# Substitutions in an antibody Fv directed at YcfA

The site on YcfA, a predicted bacterial RNA-binding protein of the HicA-like family, sets arginines and histidines beside exposed valines. A binder must therefore accommodate charge and nonpolar surface at close quarters.

Target sequence: MPKLPVVSGAEVVRALERLGFVIVRQRGSHLVMRRGSAGCVVPNHRELKVGTLVGVLKQAGVSIEAFLEALHA

Starting Fv: VH: QVQLQQSGAELVRAGSSVKMSCKASGYTSTYSEMNWVKQRPGQGLEWIGYIWLEDGETSYNEKFKGKTTLTVDRSSSTAYMQLRSLTSEDAAVYFCARYDLLGQLPESKYFDSWGQGTTLTVSS VL: DIQMTQTTSSLSASLGDRVTISCRASQDIKSWLNWYQQKPDGTVKLLIYYANKLESGVPSRFSGSGSGTDYSLTISNLEHEDIATYFCQQDFNDHDTFGGGTKLEIK

Backbone model:
């Protein structure tokens, strides 16, 4: 079974920042992050559902492996 | 390309409530807002509020708090707006409009699709 | 809330003319300003976003300009299809607001 961690929106933001994304806009609790032509919307919730995390990473064009590496750096 | 189909015209008695819908088709973004806009006859556009389609987070124009409730059914990609305690002031056309934060220019936000509008008439 | 003001509520122009519609924000909105066209049948579409970016499929005779608190929509070479009401709208914050609209008539 693939193992995805339980993470907060803040942890996702930090991992994506390590991968070169920057926050460019906020709307309510939703953060828009960009790296060149890549982008995603991160809900800044205390706990993200796995489906939400997968969706964010797919939007961003970030593999699960790259995300996990950045999360633990 | 997203298309928004709004529910049909409503004729509703003063004092009662109405619930109208806005169904999105061709949806491709994980996170978009559905915004609602009021237009009284011969008047301009007035923002009511938005709802995030994915998680149901809302933001309301203070003028419409207490009057409106925004909800979403994620499984059918349908947003709803309920108006309560109707008066003649509520008679208007109501639009839904999609707000795509990751559109063509991710640093820009804009309404990129508008529904056709739902006409509400209030009878005494 | 950020108030958006379009001081001209209606204007009349001839085919082929150039017109400019102004919009002022009550505070600096950092170019987070959009322009919409509402046709007489009530349909609304986006023309310009982020002050000066042309939406796909919109004729190049439409252009946007401005920064800070002062913004403009310019329509060159007016055509019959340009009969509409034009609205500015800010999306700088969570509480969107629209200008009052400028109705364009072609004589």
């Amino acid at each position: 079974m693939p193992k995805l961690p339980v993470v907060s929106g803040a942890e996702v933001v930090r991992a994506l920042e390590r991968l070169g994304f920057v926050i460019v806009r906020q709307r309510g609790s939703h953060l828009v992050m960009r790296r060149g032509s890549a982008g995603c919307v991160v809900p800044n919730h205390r706990e993200l559902k796995v489906g939400t995390l997968v969706g964010v990473l797919k939007q961003a064009g970030v593999s699960i492996e790259a995300f996990l590496e950045a999360l633990h750096a | 390309q997203v298309q928004l189909q709004q529910s049909g015209a409503e004729l509703v008695r003063a004092g009662s409530s109405v619930k109208m819908s806005c169904k999105a088709s061709g949806y491709t973004s994980t996170y978009s807002e559905m915004n609602w806009v009021k237009q009284r006859p011969g008047q301009g556009l007035e923002w009511i509020g938005y709802i995030w389609l994915e998680d149901g987070e809302t933001s309301y124009n203070e003028k419409f708090k207490g009057k409106t409730t925004l909800t979403v059914d994620r499984s059918s990609s349908t947003a709803y707006m309920q108006l309560r305690s109707l008066t003649s002031e509520d008679a208007a056309v109501y639009f839904c409009a999609r707000y795509d934060l990751l559109g063509q220019l991710p640093e820009s936000k804009y309404f990129d699709s508008w529904g056709q509008g739902t006409t509400l008439t209030v009878s005494s | 809330d950020i108030q958006m003001t379009q001081t001209t509520s209606s204007l009349s122009a001839s085919l082929g003319d150039r017109v400019t519609i102004s919009c002022r924000a009550s505070q600096d909105i950092k170019s987070w300003l959009n322009w919409y066209q509402q046709k007489p049948d009530g349909t609304v579409k986006l023309l310009i976003y982020y002050a000066n970016k042309l939406e796909s499929g919109v004729p190049s005779r439409f252009s946007g300009s401005g920064s800070g608190t002062d913004y403009s929509l310019t329509i060159s070479n007016l055509e019959h299809e340009d009969i509409a009401t034009y609205f500015c709208q800010q999306d700088f914050n969570d509480h969107d607001t629209f200008g009052g609209g400028t109705k364009l008539e072609i004589k």

Every structure and outcome here reflects a prediction model's view of the interface, not an experiment. Numbering is sequential along each chain. Binder residues are marked HC (heavy chain) or LC (light chain), and unmarked residues belong to the target. The baseline is the best design so far.

## Trial 1: HC Q104→F, LC F92→W

HC Q104, in CDR-H3, has no lasting contact, while LC F92, in CDR-L3, hydrogen-bonds to R25 through its backbone. The variant is predicted to outperform the starting Fv in binding and becomes the baseline. HC F104 settles against V24, V32 and R34, and LC W92 lies along R25. Covering the valines with a ring plausibly helps, although either substitution could be responsible.

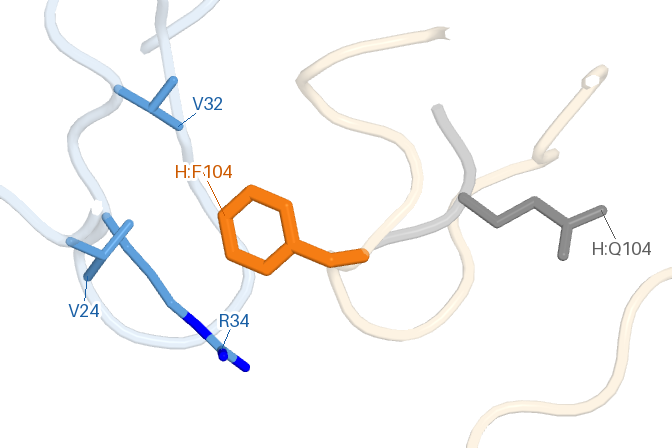
HC Q104→F beside V24, V32 and R34, with the old binder overlaid on the new pose (old side chain gray, new orange, target blue). In every panel, a dashed line is a polar contact in that particular model; the description keeps to bonds found in a majority of the models.

## Trial 2: HC L102→Q, HC F104→M

HC L102 rests on G39, C40, V41 and Q59, and HC F104 on V24, V32 and R34. There is reason to expect that these substitutions weaken binding. The glutamine finds no stable partner, and the methionine only grazes R34 and G39. Lost nonpolar packing is the likely cost.

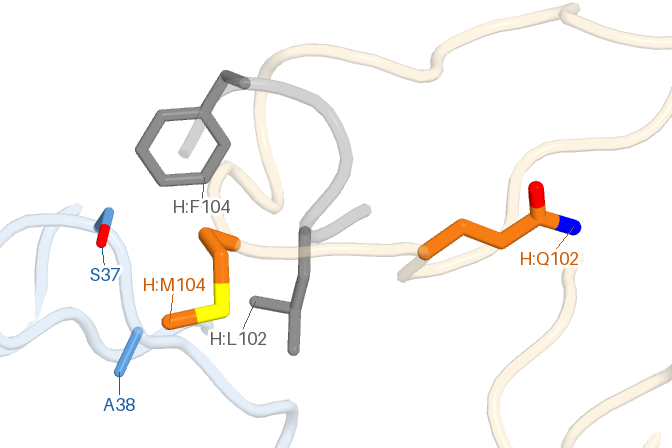
HC F104→M and HC L102→Q near S37 and A38, with the old binder overlaid on the new pose.

## Trial 3: HC Y50→D, HC L102→I

HC Y50, in CDR-H2, lies against R27 and hydrogen-bonds to the G28 backbone, while HC L102 spans G39 to V41 and Q59. The result is a far looser predicted binder than the baseline. The aspartate forms a salt bridge with R27, and the isoleucine keeps only V41 and Q59. Charge pairing and similar hydrophobicity apparently cannot make up for the original shapes.

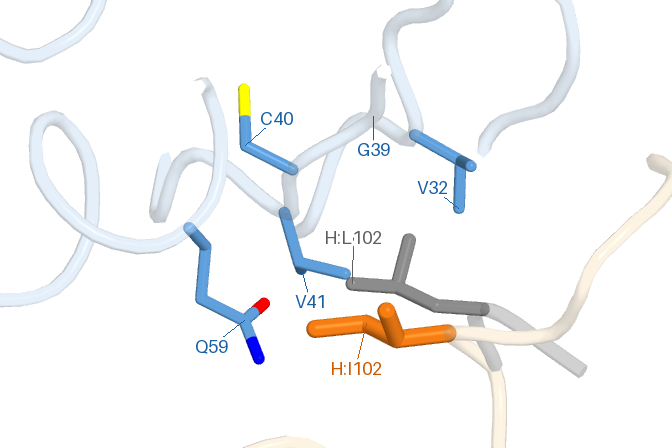
HC L102→I with V32, G39, C40, V41 and Q59.

## Trial 4: HC L101→Y, LC D94→S

HC L101 covers V32 and V41, and LC D94 sits against R27 and G28. This variant underperforms the baseline in predicted binding. The tyrosine leaves the valines to pack and hydrogen-bond with R27, while the serine hardly reaches its neighbors. The new bond probably does not repay the lost packing.

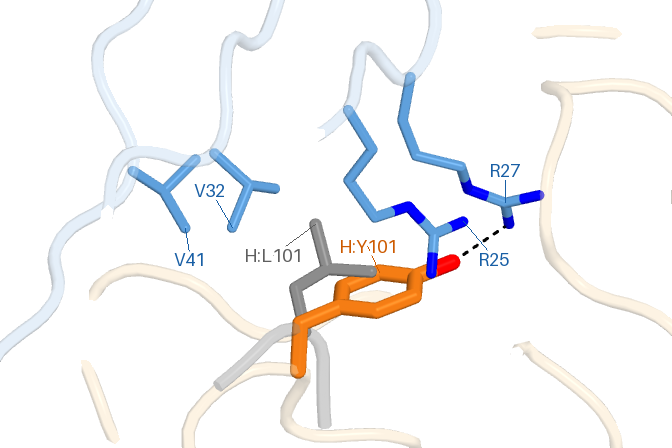
HC L101→Y with R25, R27, V32 and V41.

## Trial 5: HC Y99→E, LC D91→S

HC Y99 has no persistent contact. LC D91 forms a salt bridge with R25 and uses its backbone to hydrogen-bond to R25 and R27. Binding is expected to weaken. HC E99 takes over the salt bridge, but LC S91 only brushes R25, suggesting that relocating the charge does not replace the hydrogen bonds.

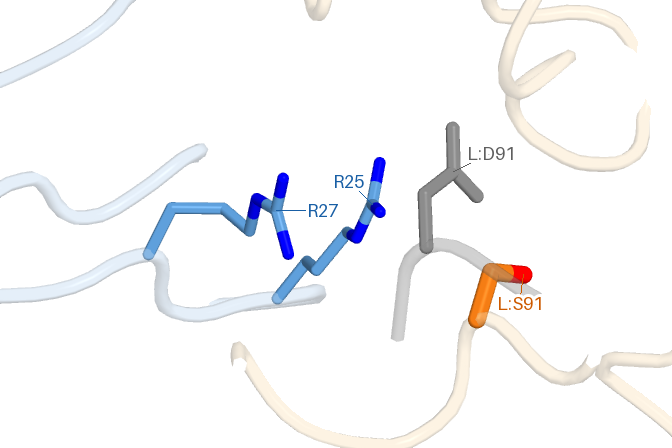
LC D91→S with R25 and R27.

## Trial 6: HC W52→R, HC D55→A, LC D94→Y

HC W52 and HC D55 both hydrogen-bond to H30, and the tryptophan also lies against H30 and V41. LC D94 meets R27 and G28. The resulting Fv is modelled as a far looser binder. Its placement is too uncertain to assign contacts. Removing partners of H30 while adding positive charge near a basic surface is a plausible cause.

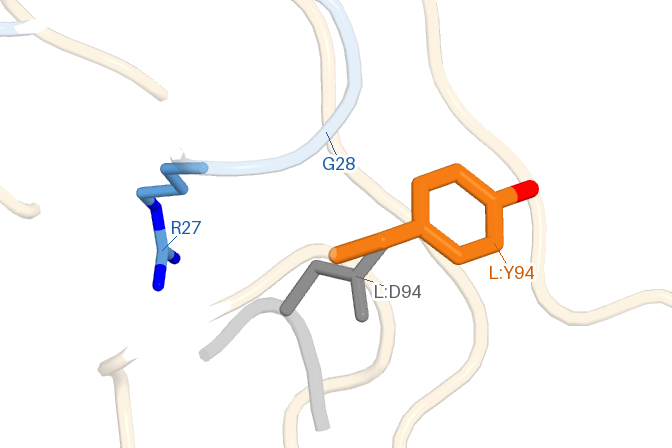
LC D94→Y with R27 and G28.

## Trial 7: LC D91→E, LC D96→W

LC D91 engages R25 and R27, and LC D96 forms a salt bridge with R27. Predicted binding falls below the baseline. The glutamate retains both interactions with R25 but loses the hydrogen bond to R27, which the tryptophan scarcely touches. HC N35 and LC D94 gain hydrogen bonds to R27, but this arginine may miss its counter-charge.

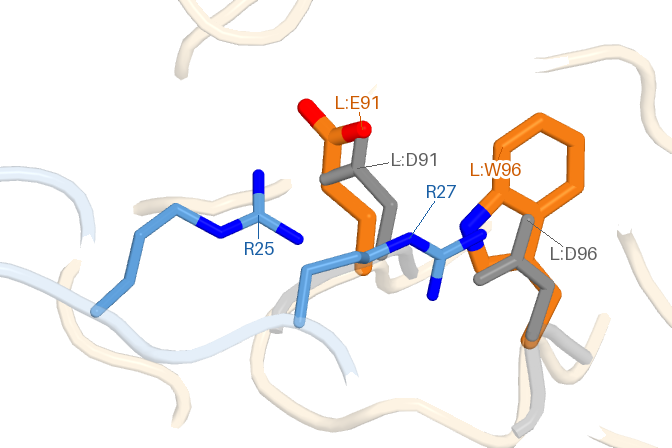
LC D91→E and LC D96→W with R25 and R27.

## Trial 8: HC L101→F, HC L105→Q

HC L101 contacts V32 and V41, and HC L105 contacts R34, A38 and G39. Weaker binding is expected. The phenylalanine trades V41 for R25 and R27, the glutamine makes only glancing contact, and HC F104 loses both valines. As with tyrosine, a ring at HC 101 may disturb the loop's fit.

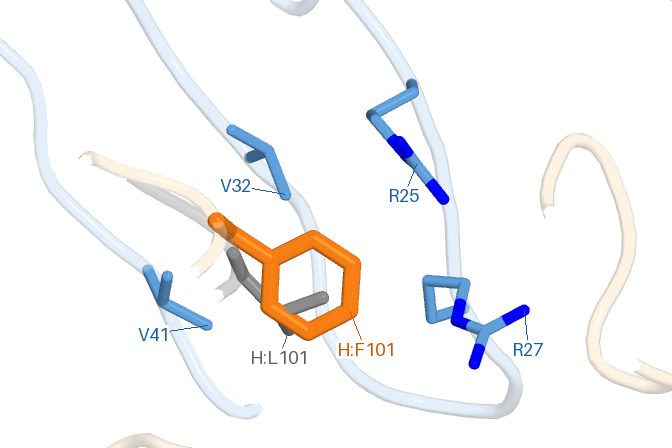
HC L101→F with R25, R27, V32 and V41.

## Trial 9: HC T30→H, HC F104→D, LC W92→Q

HC T30, in CDR-H1, grazes Q59. HC F104 covers V24, V32 and R34, and LC W92 flanks R25. The result is a looser predicted binder. The histidine hydrogen-bonds to Q59 and the aspartate pairs with R34, while the glutamine only skims R25. These polar gains seem worth less than the aromatic packing they accompany the loss of.

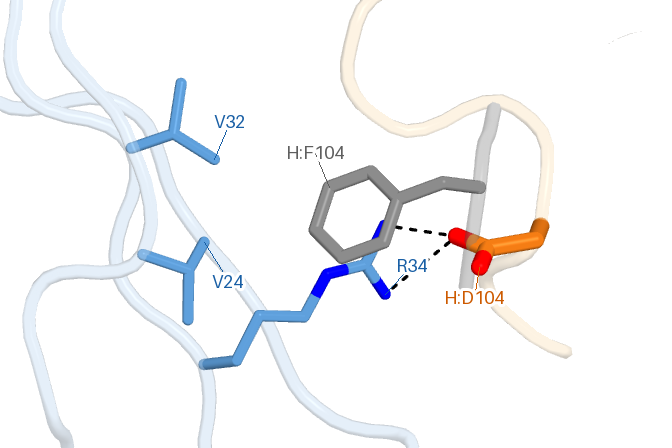
HC F104→D with V24, V32 and R34.

## Trial 10: HC Y50→Q, HC L105→S, LC W92→R

HC Y50 meets R27 and G28, HC L105 meets R34, A38 and G39, and LC W92 meets R25. The variant is computed to underperform the baseline. The glutamine hydrogen-bonds to R27, the serine disengages, and the arginine makes little contact with R25. Reduced packing, perhaps with repulsion between the arginines, could explain this.

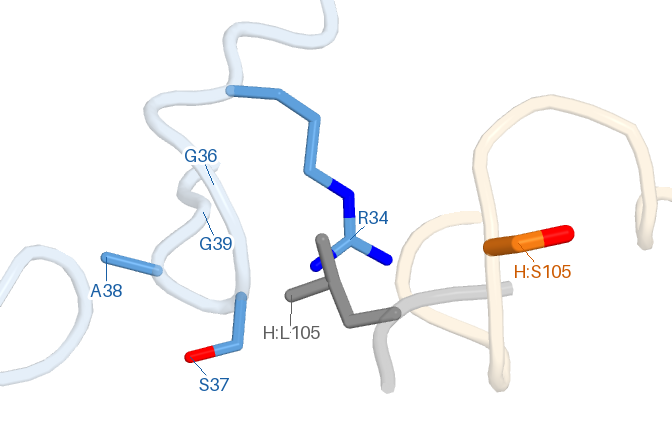
HC L105→S with R34, G36, S37, A38 and G39.

## Trial 11: HC D55→E, HC P106→E

HC D55 hydrogen-bonds to H30, and HC P106 rests on S37. Binding is expected to become much weaker. HC E55 keeps its hydrogen bond, whereas HC E106 has no lasting partner, and packing slips at H30 and V24. These contacts hardly explain so large a drop, though losing proline may loosen CDR-H3.

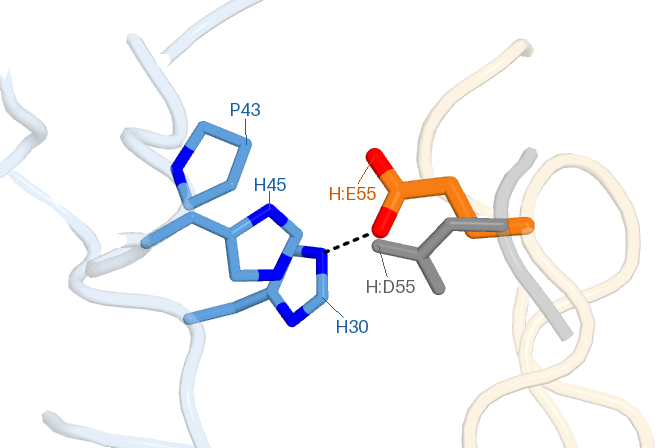
HC D55→E with H30, P43 and H45.

## Trial 12: LC N93→H, LC D94→W

The LC N93 backbone hydrogen-bonds to R27, and LC D94 lies against R27 and G28. The resulting Fv is modelled as a looser binder. The backbone bond survives and the tryptophan extends to Q26, so contacts offer no explanation. Lost negative charge may matter, as it may with serine and tyrosine at LC 94.

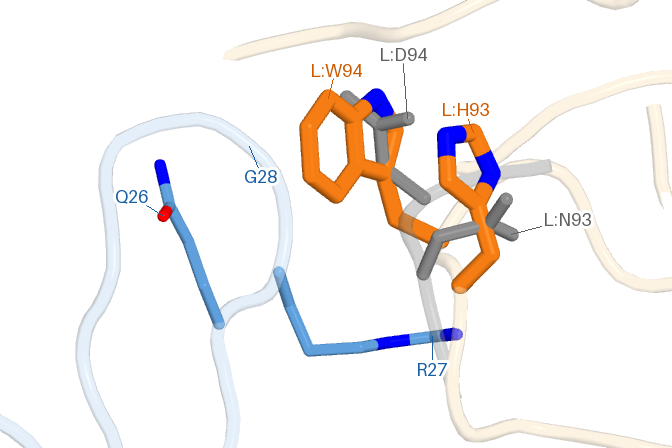
LC D94→W and LC N93→H with Q26, R27 and G28.

## Trial 13: HC Y31→L, HC L101→P, LC W32→F

HC Y31 touches V41 and Q59, HC L101 touches V32 and V41, and LC W32, in CDR-L1, touches R25. This variant outperforms the baseline in predicted binding and replaces it. HC L31 adds P43, G55 and V56 to the tyrosine's contacts. HC P101 keeps V41 and gains a backbone hydrogen bond to R25, LC F32 stays on R25, and HC E54 now meets T52. Leucine's closer fit between strand and helix is a likely contributor, though it is not tested alone.

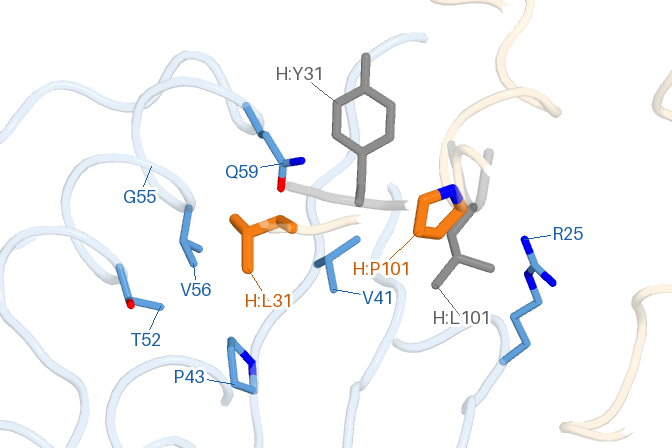
HC Y31→L and HC L101→P with R25, V41, P43, T52, G55, V56 and Q59.

## Trial 14: HC E33→T, LC N93→D

HC E33 forms a salt bridge with R27, to which the LC N93 backbone hydrogen-bonds. Binding is expected to strengthen, and both substitutions enter the baseline. The threonine makes no stable contact, LC D93 keeps the backbone bond, and LC D94 gains a hydrogen bond to the G28 backbone. The salt bridge thus appears dispensable here, perhaps because LC D96 still pairs with R27 and LC D93 supplies nearby charge.

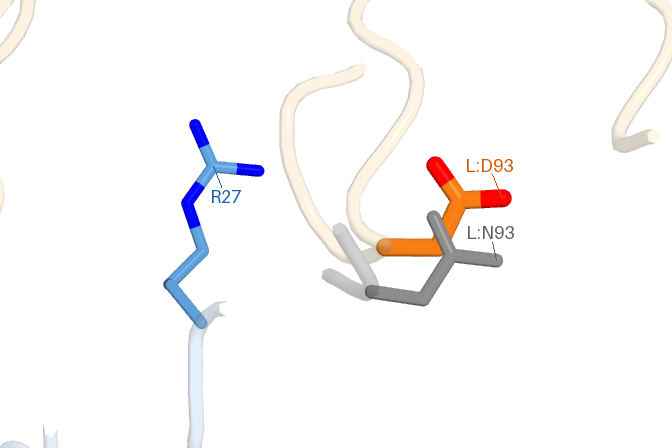
LC N93→D with R27.

## Trial 15: HC L31→P, HC L102→K

HC L31 fits among V41, P43, G55, V56 and Q59, beside HC L102 on G39 to V41 and Q59. The result is a far looser predicted binder. The pose shifts, the proline retains only V41 and Q59, the lysine disengages, and HC E54 loses P43 and T52. Both leucines border V41, so replacing them together probably undermines the nonpolar center of the interface.

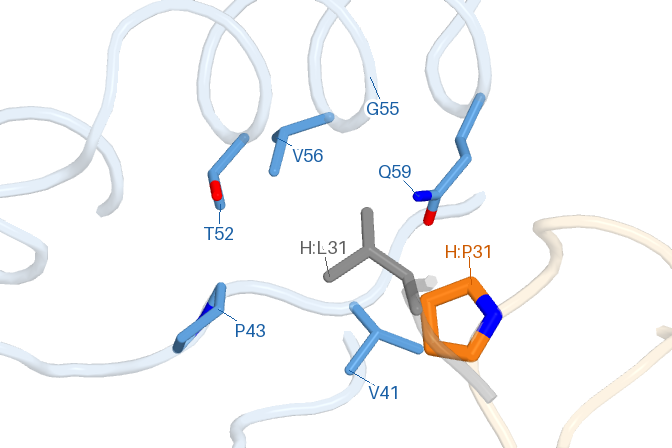
HC L31→P with V41, P43, T52, G55, V56 and Q59.

## Trial 16: HC S29→D, HC L31→T, HC E54→L

HC S29 brushes Q59, and HC L31 bridges strand and helix. HC E54 lies against P43 and T52 and hydrogen-bonds to the latter. Predicted binding falls far below the baseline. The aspartate finds no partner, the threonine holds only Q59, with a hydrogen bond, and HC L54 scarcely reaches P43 or T52. Lost nonpolar coverage and the missing bond to T52 are likely costs.

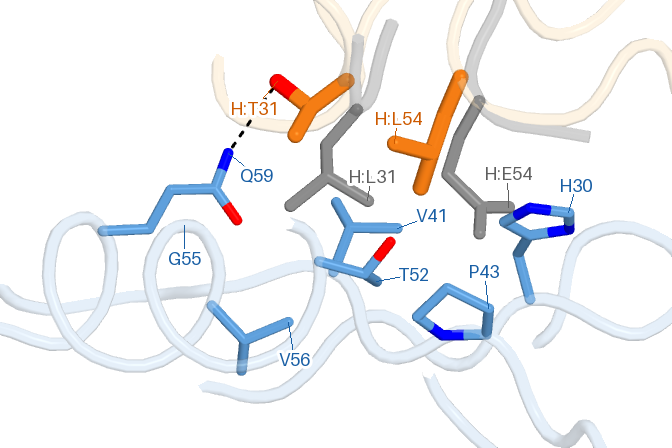
HC L31→T and HC E54→L with H30, V41, P43, T52, G55, V56 and Q59.

## The final design and what the target favors

The best design comes from trial 14 and carries HC Y31→L, HC E33→T, HC L101→P, HC Q104→F, LC W32→F, LC F92→W and LC N93→D. It is predicted to bind far better than the starting Fv, with a confidently modelled interface.

Final Fv: VH: QVQLQQSGAELVRAGSSVKMSCKASGYTSTLSTMNWVKQRPGQGLEWIGYIWLEDGETSYNEKFKGKTTLTVDRSSSTAYMQLRSLTSEDAAVYFCARYDPLGFLPESKYFDSWGQGTTLTVSS VL: DIQMTQTTSSLSASLGDRVTISCRASQDIKSFLNWYQQKPDGTVKLLIYYANKLESGVPSRFSGSGSGTDYSLTISNLEHEDIATYFCQQDWDDHDTFGGGTKLEIK

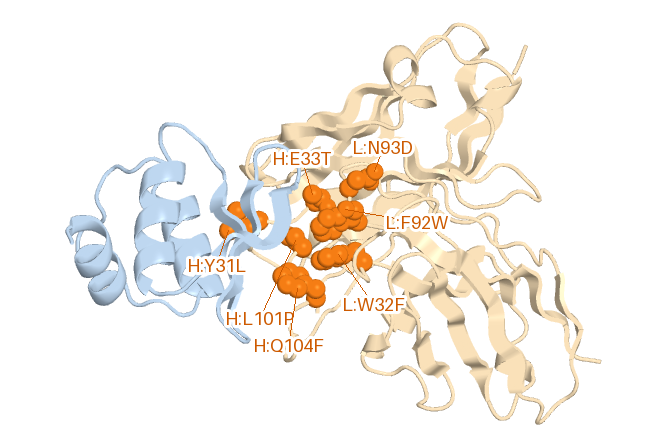
The final complex, with the target pale blue, the binder pale orange and side chains that differ from the start as orange spheres.

Since substitutions always come in groups, preferences at single positions remain inferences. The predictions favor well-fitted nonpolar side chains over the target's valines and their surroundings: leucine at HC 31 and HC 102 and proline at HC 101 around V41, phenylalanine at HC 104 over V24 and V32, and HC L105 and HC P106 beside R34.

At R25 and R27, they favor flanking rings (HC Y50, LC F32, LC W92) and aspartates at LC 91, 93, 94 and 96, which contribute backbone hydrogen bonds as well as charge. H30 is held by HC W52, HC D55 and HC E57, and T52 by HC E54.

The predictions argue against polar replacements on the nonpolar patch, aromatic rings at HC 101, added positive charge, and giving up close packing for a new salt bridge or hydrogen bond.